Shaping a minibinder for the sulfurtransferase Tum1

How does a small protein hold on to a surface where charged side chains, hydrophobic groups and exposed backbone lie side by side? It has to displace water and offer each group it buries a suitable partner in return. That is the problem posed by our target, Tum1, a probable 3-mercaptopyruvate sulfurtransferase from Schizosaccharomyces pombe. Every structure and binding effect here comes from computer prediction, and none from a laboratory measurement.

Here is the target: MFSVGKKISFILPIKGVLQKLKDNAQKTVLLDATWYLPTDTKNGKKEYLESRLPGAQYFDIDEAKDHKNPLPHMLPPADEFASYVGKLGIDRNTNVIIYDRKGFFSSPRVFWTFKVFGHEHVFLFPNAFNAWKTEGLELETGEPRTPKPVVYEGAKLNKDLVASFDDIVKVIESPDAAGVHIVDARAHERFLGNVPESRPGLASGHIPTSINIPFTETTAAGITAPKPEEDLEKVFSSHGLTDKSVPIITSCGSGVTASVLFAALKECGFKDVRVYDESWSGYGKRANEDSSLLATGP

And here is the starting binder, 80 residues long: DKYVRIRISGVDPELMRKFAEEVQRIAEKYGVKVEIYVDGDTIEITLRGMSEDTAEWLIFELRWLAYELGITVTVEFRKE

Predicted starting complex, target first:
């Protein structure tokens, strides 16, 4: 028997994307959120400038950030977010459909960013380029389209979607009273503390009480799409995540792959999910100086 | 006749072993065959039996794994 409760999926197949693009009643903007490691031979902005889904605008995770914070990829101030997306032709009533060239890697970070600032009409389009090609649709090449800037009003940080270091400390000091699961999206060996961190000054290990779900456990092969919902539910239940009303905080190295878990958990109907934006980049420095903040092993 | 080749040298032996173990787990996920060759302080891992699309996905995961473990690798894709 189907649940009577309405499940609203923010993950769109190509037919849902095409339907929204054809809808004249509400503006839709495609965002290319492709991002690669700095050491990668590929560059998302360069690829966007060569080709893109028709009319897509580029969302640069490395530009739309808090430039005053030395930690990587921290959320921008609300007014700077509003200014940034307004220049892309996005206002609060715009449908925003976000893709990345890998499929389900960096686009969840941008999805989360929109949700944090109160944008409700935001969706993910996994496996976008393959789906587009399979439908026989052409990519756009040449000069990207220049959007007409708009004013984005009412951007306000939603504290229910972001965890702070103080939120983490409250959980580890009183884990039973907090009733919160901390979920680490990093590779298993980093979680265990079995490999050194690549950056100096970061402790090796994990946040006490946290569980490890490497983000690739939630994706199809190639990181092209999330697993189907029923497979995601098996992944989460195998790690003890079965009660969808229990609050969850996701973490990783810098907040990108924690957002993949955020999206996967929300797709499965988990009601209260936050991303710890600092992730290990901030926490690991503190844990290096205070052993009560550090756990190692299983 | 397509394959992905990874070369690592000058890295701590324990870390190289852990990398190779993770590569094997990834290869099983993609259904590809793994060949590992060791010569002194160099490991060469060759992955075979894949389409071009699978190779691109595999390369991305391998580069991410190398990043996560803090190692530098050379990754090649060859088509014959």

The prediction cannot place this binder on the target with confidence. It serves as our initial running best, and each variant is built on the running best of the moment.

We begin with K18E/Y30F/W57Y/R63Y/W64K, which changes charged and aromatic residues in both binder helices. None has a known partner on the target. In the prediction, these edits leave us with an equally poor binder. Its placement is still uncertain, and we keep the starting design.

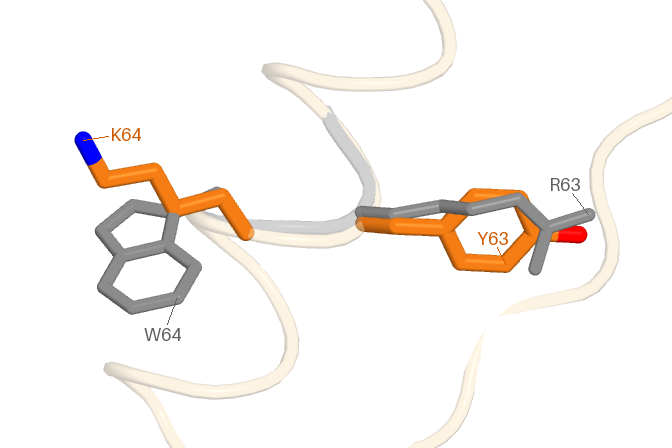
W64K and R63Y, with the old binder laid onto the new pose, old side chains in gray and new ones in orange; target residues, blue elsewhere, are too distant to be drawn. Here and below, any dashes link polar atoms that lie close in one sampled model; the discussion ignores those that don't recur across predictions.

W57Y/E61S/R63K stays within the second helix, shrinking a ring, removing an acid and exchanging one base for another. When binding is assessed, this variant is predicted to bind just as poorly as the running best. There are no trustworthy contacts to interpret, and we set it aside.

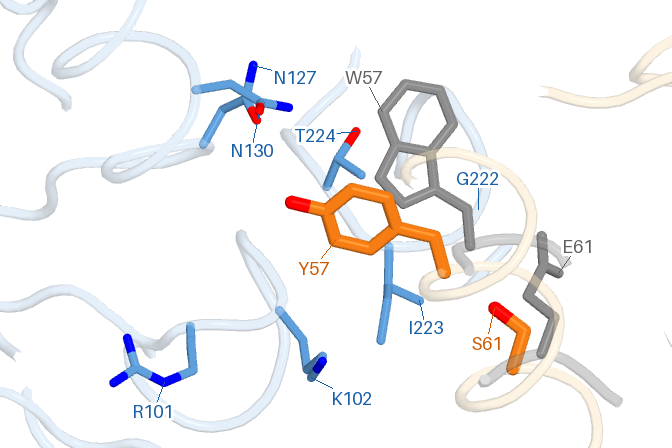
W57Y and E61S, with target residues including Lys102, Asn130, Gly222 and Ile223.

Next comes M16L/Q24I/M50L/T72K/T74E. It puts branched hydrophobic residues at 16 and 24 in the first helix and at 50 in a loop, and opposite charges in place of two threonines on the fourth strand. Were the binder to take on these edits, the expected result would be an improvement in binding. Its position on the target remains unsettled, so contacts cannot tell us why. Better internal packing or a charge pair along the strand might steady the fold. All five edits go forward together.

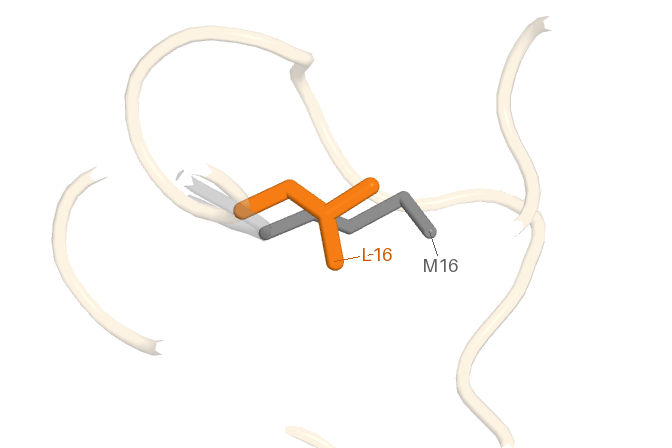
M16L, with no target residue near enough to be drawn.

F60E/E68W trades a ring for an acid, and an acid for a ring, on the second helix, where we cannot assign partners to either old residue. The predicted outcome, against the running best, is a loss. Without a reliable complex we cannot divide the blame, and both edits are dropped.

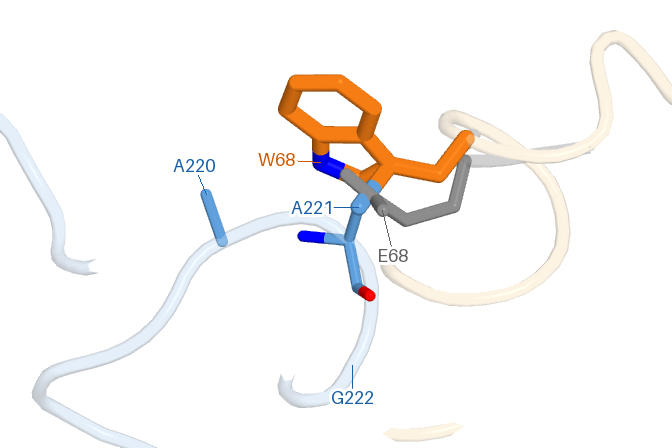
E68W near target Ala220, Ala221 and Gly222, with the old binder superimposed on the new pose.

K29V/E56W replaces a charged residue in each helix with a hydrophobic one. This yields a binder that is modelled to grip the target less firmly than the running best. Again the docking is uncertain. Valine's modest taste for helices could contribute, but that is a guess, and we keep neither edit.

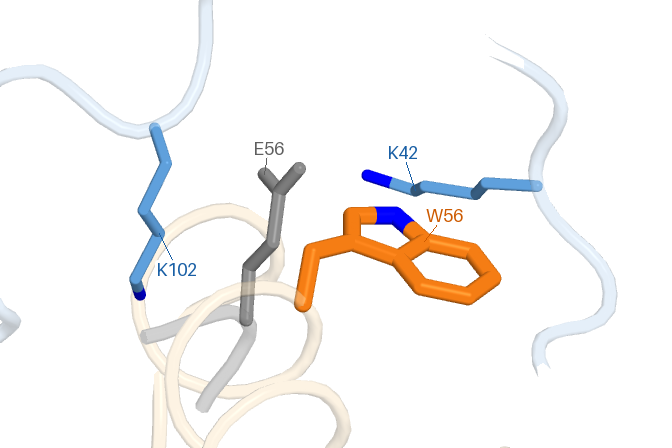
E56W, with target Lys42 and Lys102.

E22R is a lone charge reversal in the first helix, at a glutamate with no established target contact. The E22R variant is predicted to bind the target worse. The loss belongs to this one edit, though no dependable contact explains it, and Glu22 stays.

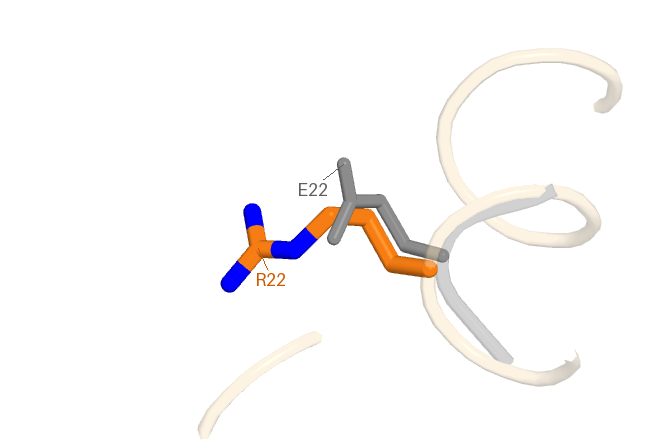
E22R, with the old binder laid onto the new pose and no target residue within drawing range.

Now consider T54L/E61Y, which replaces two polar residues of the second helix, both without known partners, with a leucine and a tyrosine. These edits leave us with a far stronger predicted binder, and one that is now confidently placed. Binder Tyr61 rests against target Thr216, while Leu54 makes no consistent contact. A ring can plausibly cover threonine's methyl group without the cost of stripping water from a carboxylate. That makes Tyr61 a tempting explanation, but the edits arrive together, and both enter the running best.

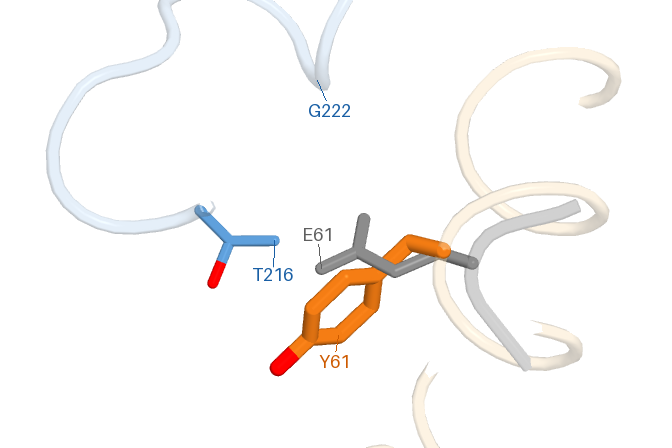
E61Y, with target Thr216 and Gly222.

R63N/W64L moves further along that helix. Binder Arg63 only grazes target Leu37, Thr39 and Asp40, while Trp64 lies against target Leu37, Arg186, Ala187, Phe215 and Thr216. Assessed for binding, the variant is computed to hold far less strongly than the running best. The confident placement disappears. Leucine probably cannot span the surface that the broad indole ring covers, although losing the arginine may matter too. We keep the old pair.

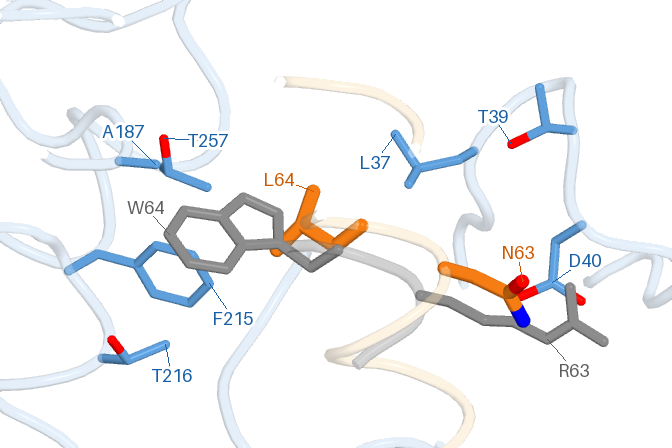
W64L and R63N, with target residues including Leu37, Asp40, Ala187, Phe215 and Thr216.

D39E/G40N/T42K reworks the binder's second and third strands and the loop between them, at positions with no lasting target contact. Were the binder to adopt these edits, we would expect little change in binding. The new residues also stay off the target. Elsewhere, binder Tyr30 gains hydrogen bonds to the backbone of target Ala221 and Gly222 and leans on the latter, while binder Trp57 loses its packing against Ala221. The shuffle brings no clear benefit, so the running best stands.

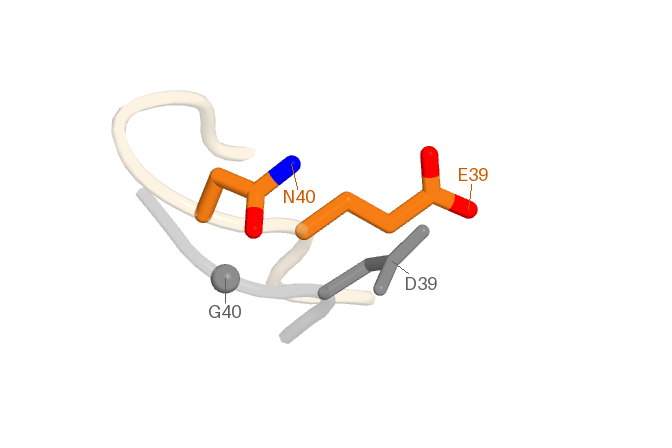
D39E and G40N, with no target residue close enough to show.

E22L/L54T puts a leucine into the first helix and restores threonine in the second. Neither old residue steadily touches the target. The computed outcome, relative to the running best, is a loss. The replacements make no steady contact either, so the interface offers no explanation. Both variants that replace Glu22 fare worse, perhaps because its charge is useful, but here the reversion at 54 could equally be responsible. We discard both edits.

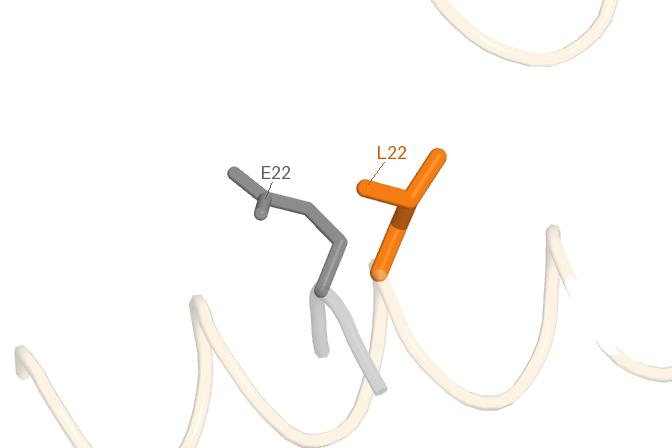
E22L, with no target residue near enough to appear.

K18R/K29R/L54T combines that reversion with two lysine-to-arginine swaps in the first helix. Binder Lys18 lies against target Glu189 and forms a salt bridge with it, whereas Lys29 and Leu54 have no regular partner. This yields a binder expected to grip slightly less firmly than the running best. Arg18 preserves both the packing and the salt bridge. The shared reversion hints that Leu54 helps, perhaps by favoring the helix, but it is never tested alone. Nothing is carried forward.

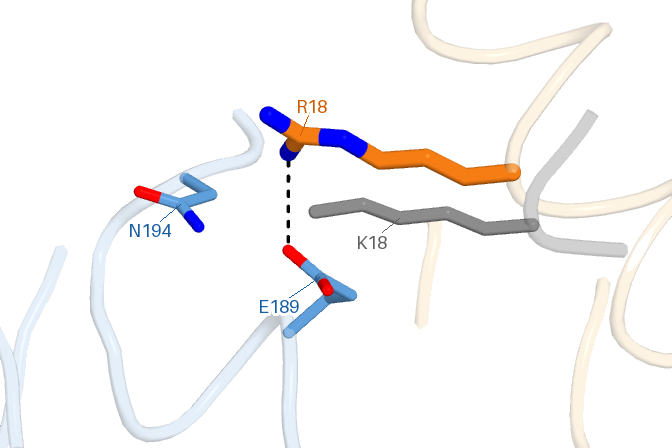
K18R, with target Glu189 and Asn194.

D12N/V32I makes small changes at two binder loop positions, neither in sustained contact with the target. This variant is predicted to bind the target better, and becomes the running best. Asn12 brushes target Asn194, Ile32 stays off the interface, and binder Leu15 now settles against target Glu189. Removing a negative charge may ease the approach to that glutamate, though the larger isoleucine could also help within the fold.

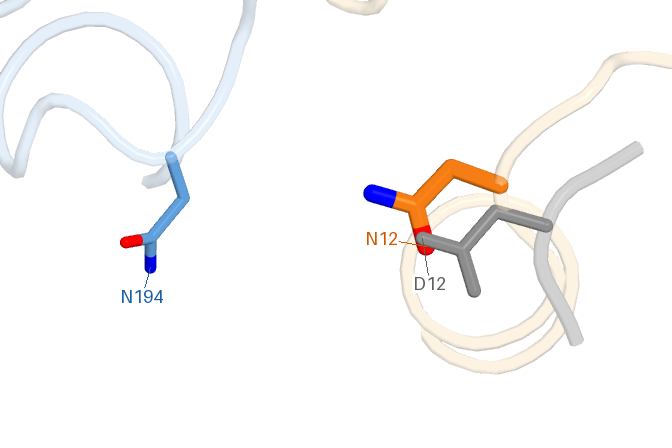
D12N, with target Asn194.

In D53Y/V75I, the old Asp53 of the second helix lightly touches target Asn130 and Gly222, and Val75 of the fourth strand has no steady target partner. These edits leave the binder far weaker in the prediction. Yet Tyr53 packs against target Ala221 and Thr224 and hydrogen-bonds to the latter, and other contacts appear, including a salt bridge from binder Glu56 to target Lys42. Meanwhile, binder Leu15 loses target Glu189, and binder Trp64 loses target Arg186. The bulky tyrosine may tip the binder away from more valuable packing, though Ile75 could share the blame. New contacts alone are no guarantee, and we drop both edits.

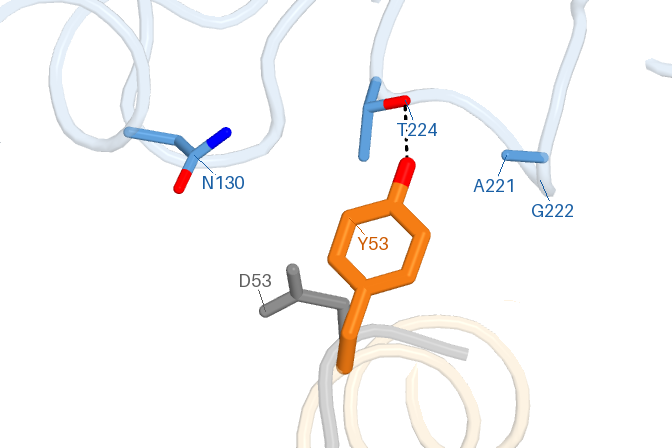
D53Y, with target Asn130, Ala221, Gly222 and Thr224.

L54H/F60Y makes two positions of the second helix more polar. In the running best, Leu54 skims target Gly222, and Phe60 sits against target Lys102 and Phe105. On assessment, the variant is predicted to bind far less strongly, and it can no longer be placed reliably. The added hydroxyl may be buried without a partner, or histidine may be a poor substitute for leucine. Neither edit is kept.

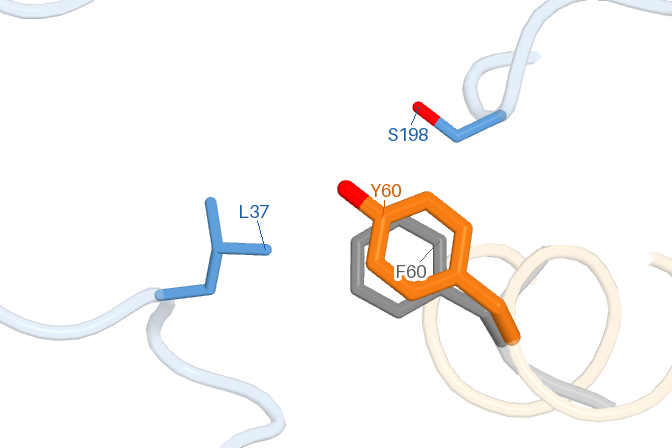
F60Y with target Leu37 and Ser198, the old binder overlaid on the new pose.

D41G/T42K removes an acid from a binder loop and adds a base on the third strand, where neither old residue holds on to the target. Were the binder to take these on, predicted binding would stay about the same. Binder Arg63 gains packing against target Asp40, but the edited residues find no partners, and the running best is unchanged.

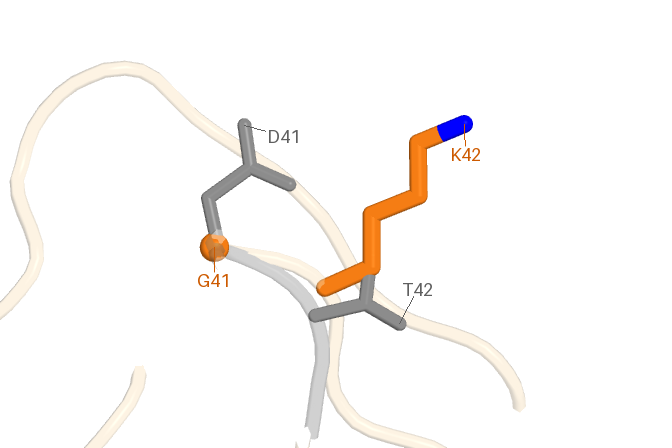
D41G and T42K, with no target residue close enough to be drawn.

The best design overall therefore carries D12N/M16L/Q24I/V32I/M50L/T54L/E61Y/T72K/T74E. It is predicted to bind far better than the start, with a confidently modelled interface.

Here is its sequence: DKYVRIRISGVNPELLRKFAEEVIRIAEKYGIKVEIYVDGDTIEITLRGLSEDLAEWLIFYLRWLAYELGIKVEVEFRKE

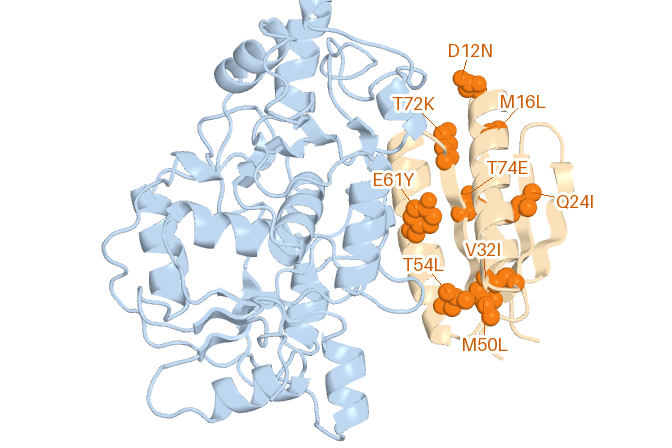
The whole final complex, with the target pale blue, the binder pale orange and the side chains that differ from the start as orange spheres.

So what does this target want? The predictions favor an aromatic face on the binder's second helix. Trp57 covers target Ala221 and Gly222, Phe60 meets Lys102 and Phe105, Tyr61 rests on Thr216, Trp64 spans the patch around Leu37, Arg186 and Phe215, and Tyr67 lies along Leu37, Pro38 and Thr39. Beside these rings, the modelled interface uses matched charges: binder Glu68 pairs with target Arg190 and hydrogen-bonds to the backbone of Ala187, and a base at binder position 18 pairs with target Glu189. Binder Leu15 and Leu69 add packing around that glutamate, and binder Tyr30 leans on target Ala221.

The predictions also favor keeping binder Glu22, Leu54 and the pairing of Asn12 with Ile32, despite their scant contact with the target, while edits at 39 through 42 make little difference. The changes to avoid, each seen only as a pair, are shrinking binder residues 63 and 64, making 54 and 60 more polar, and adding bulk at 53 and 75.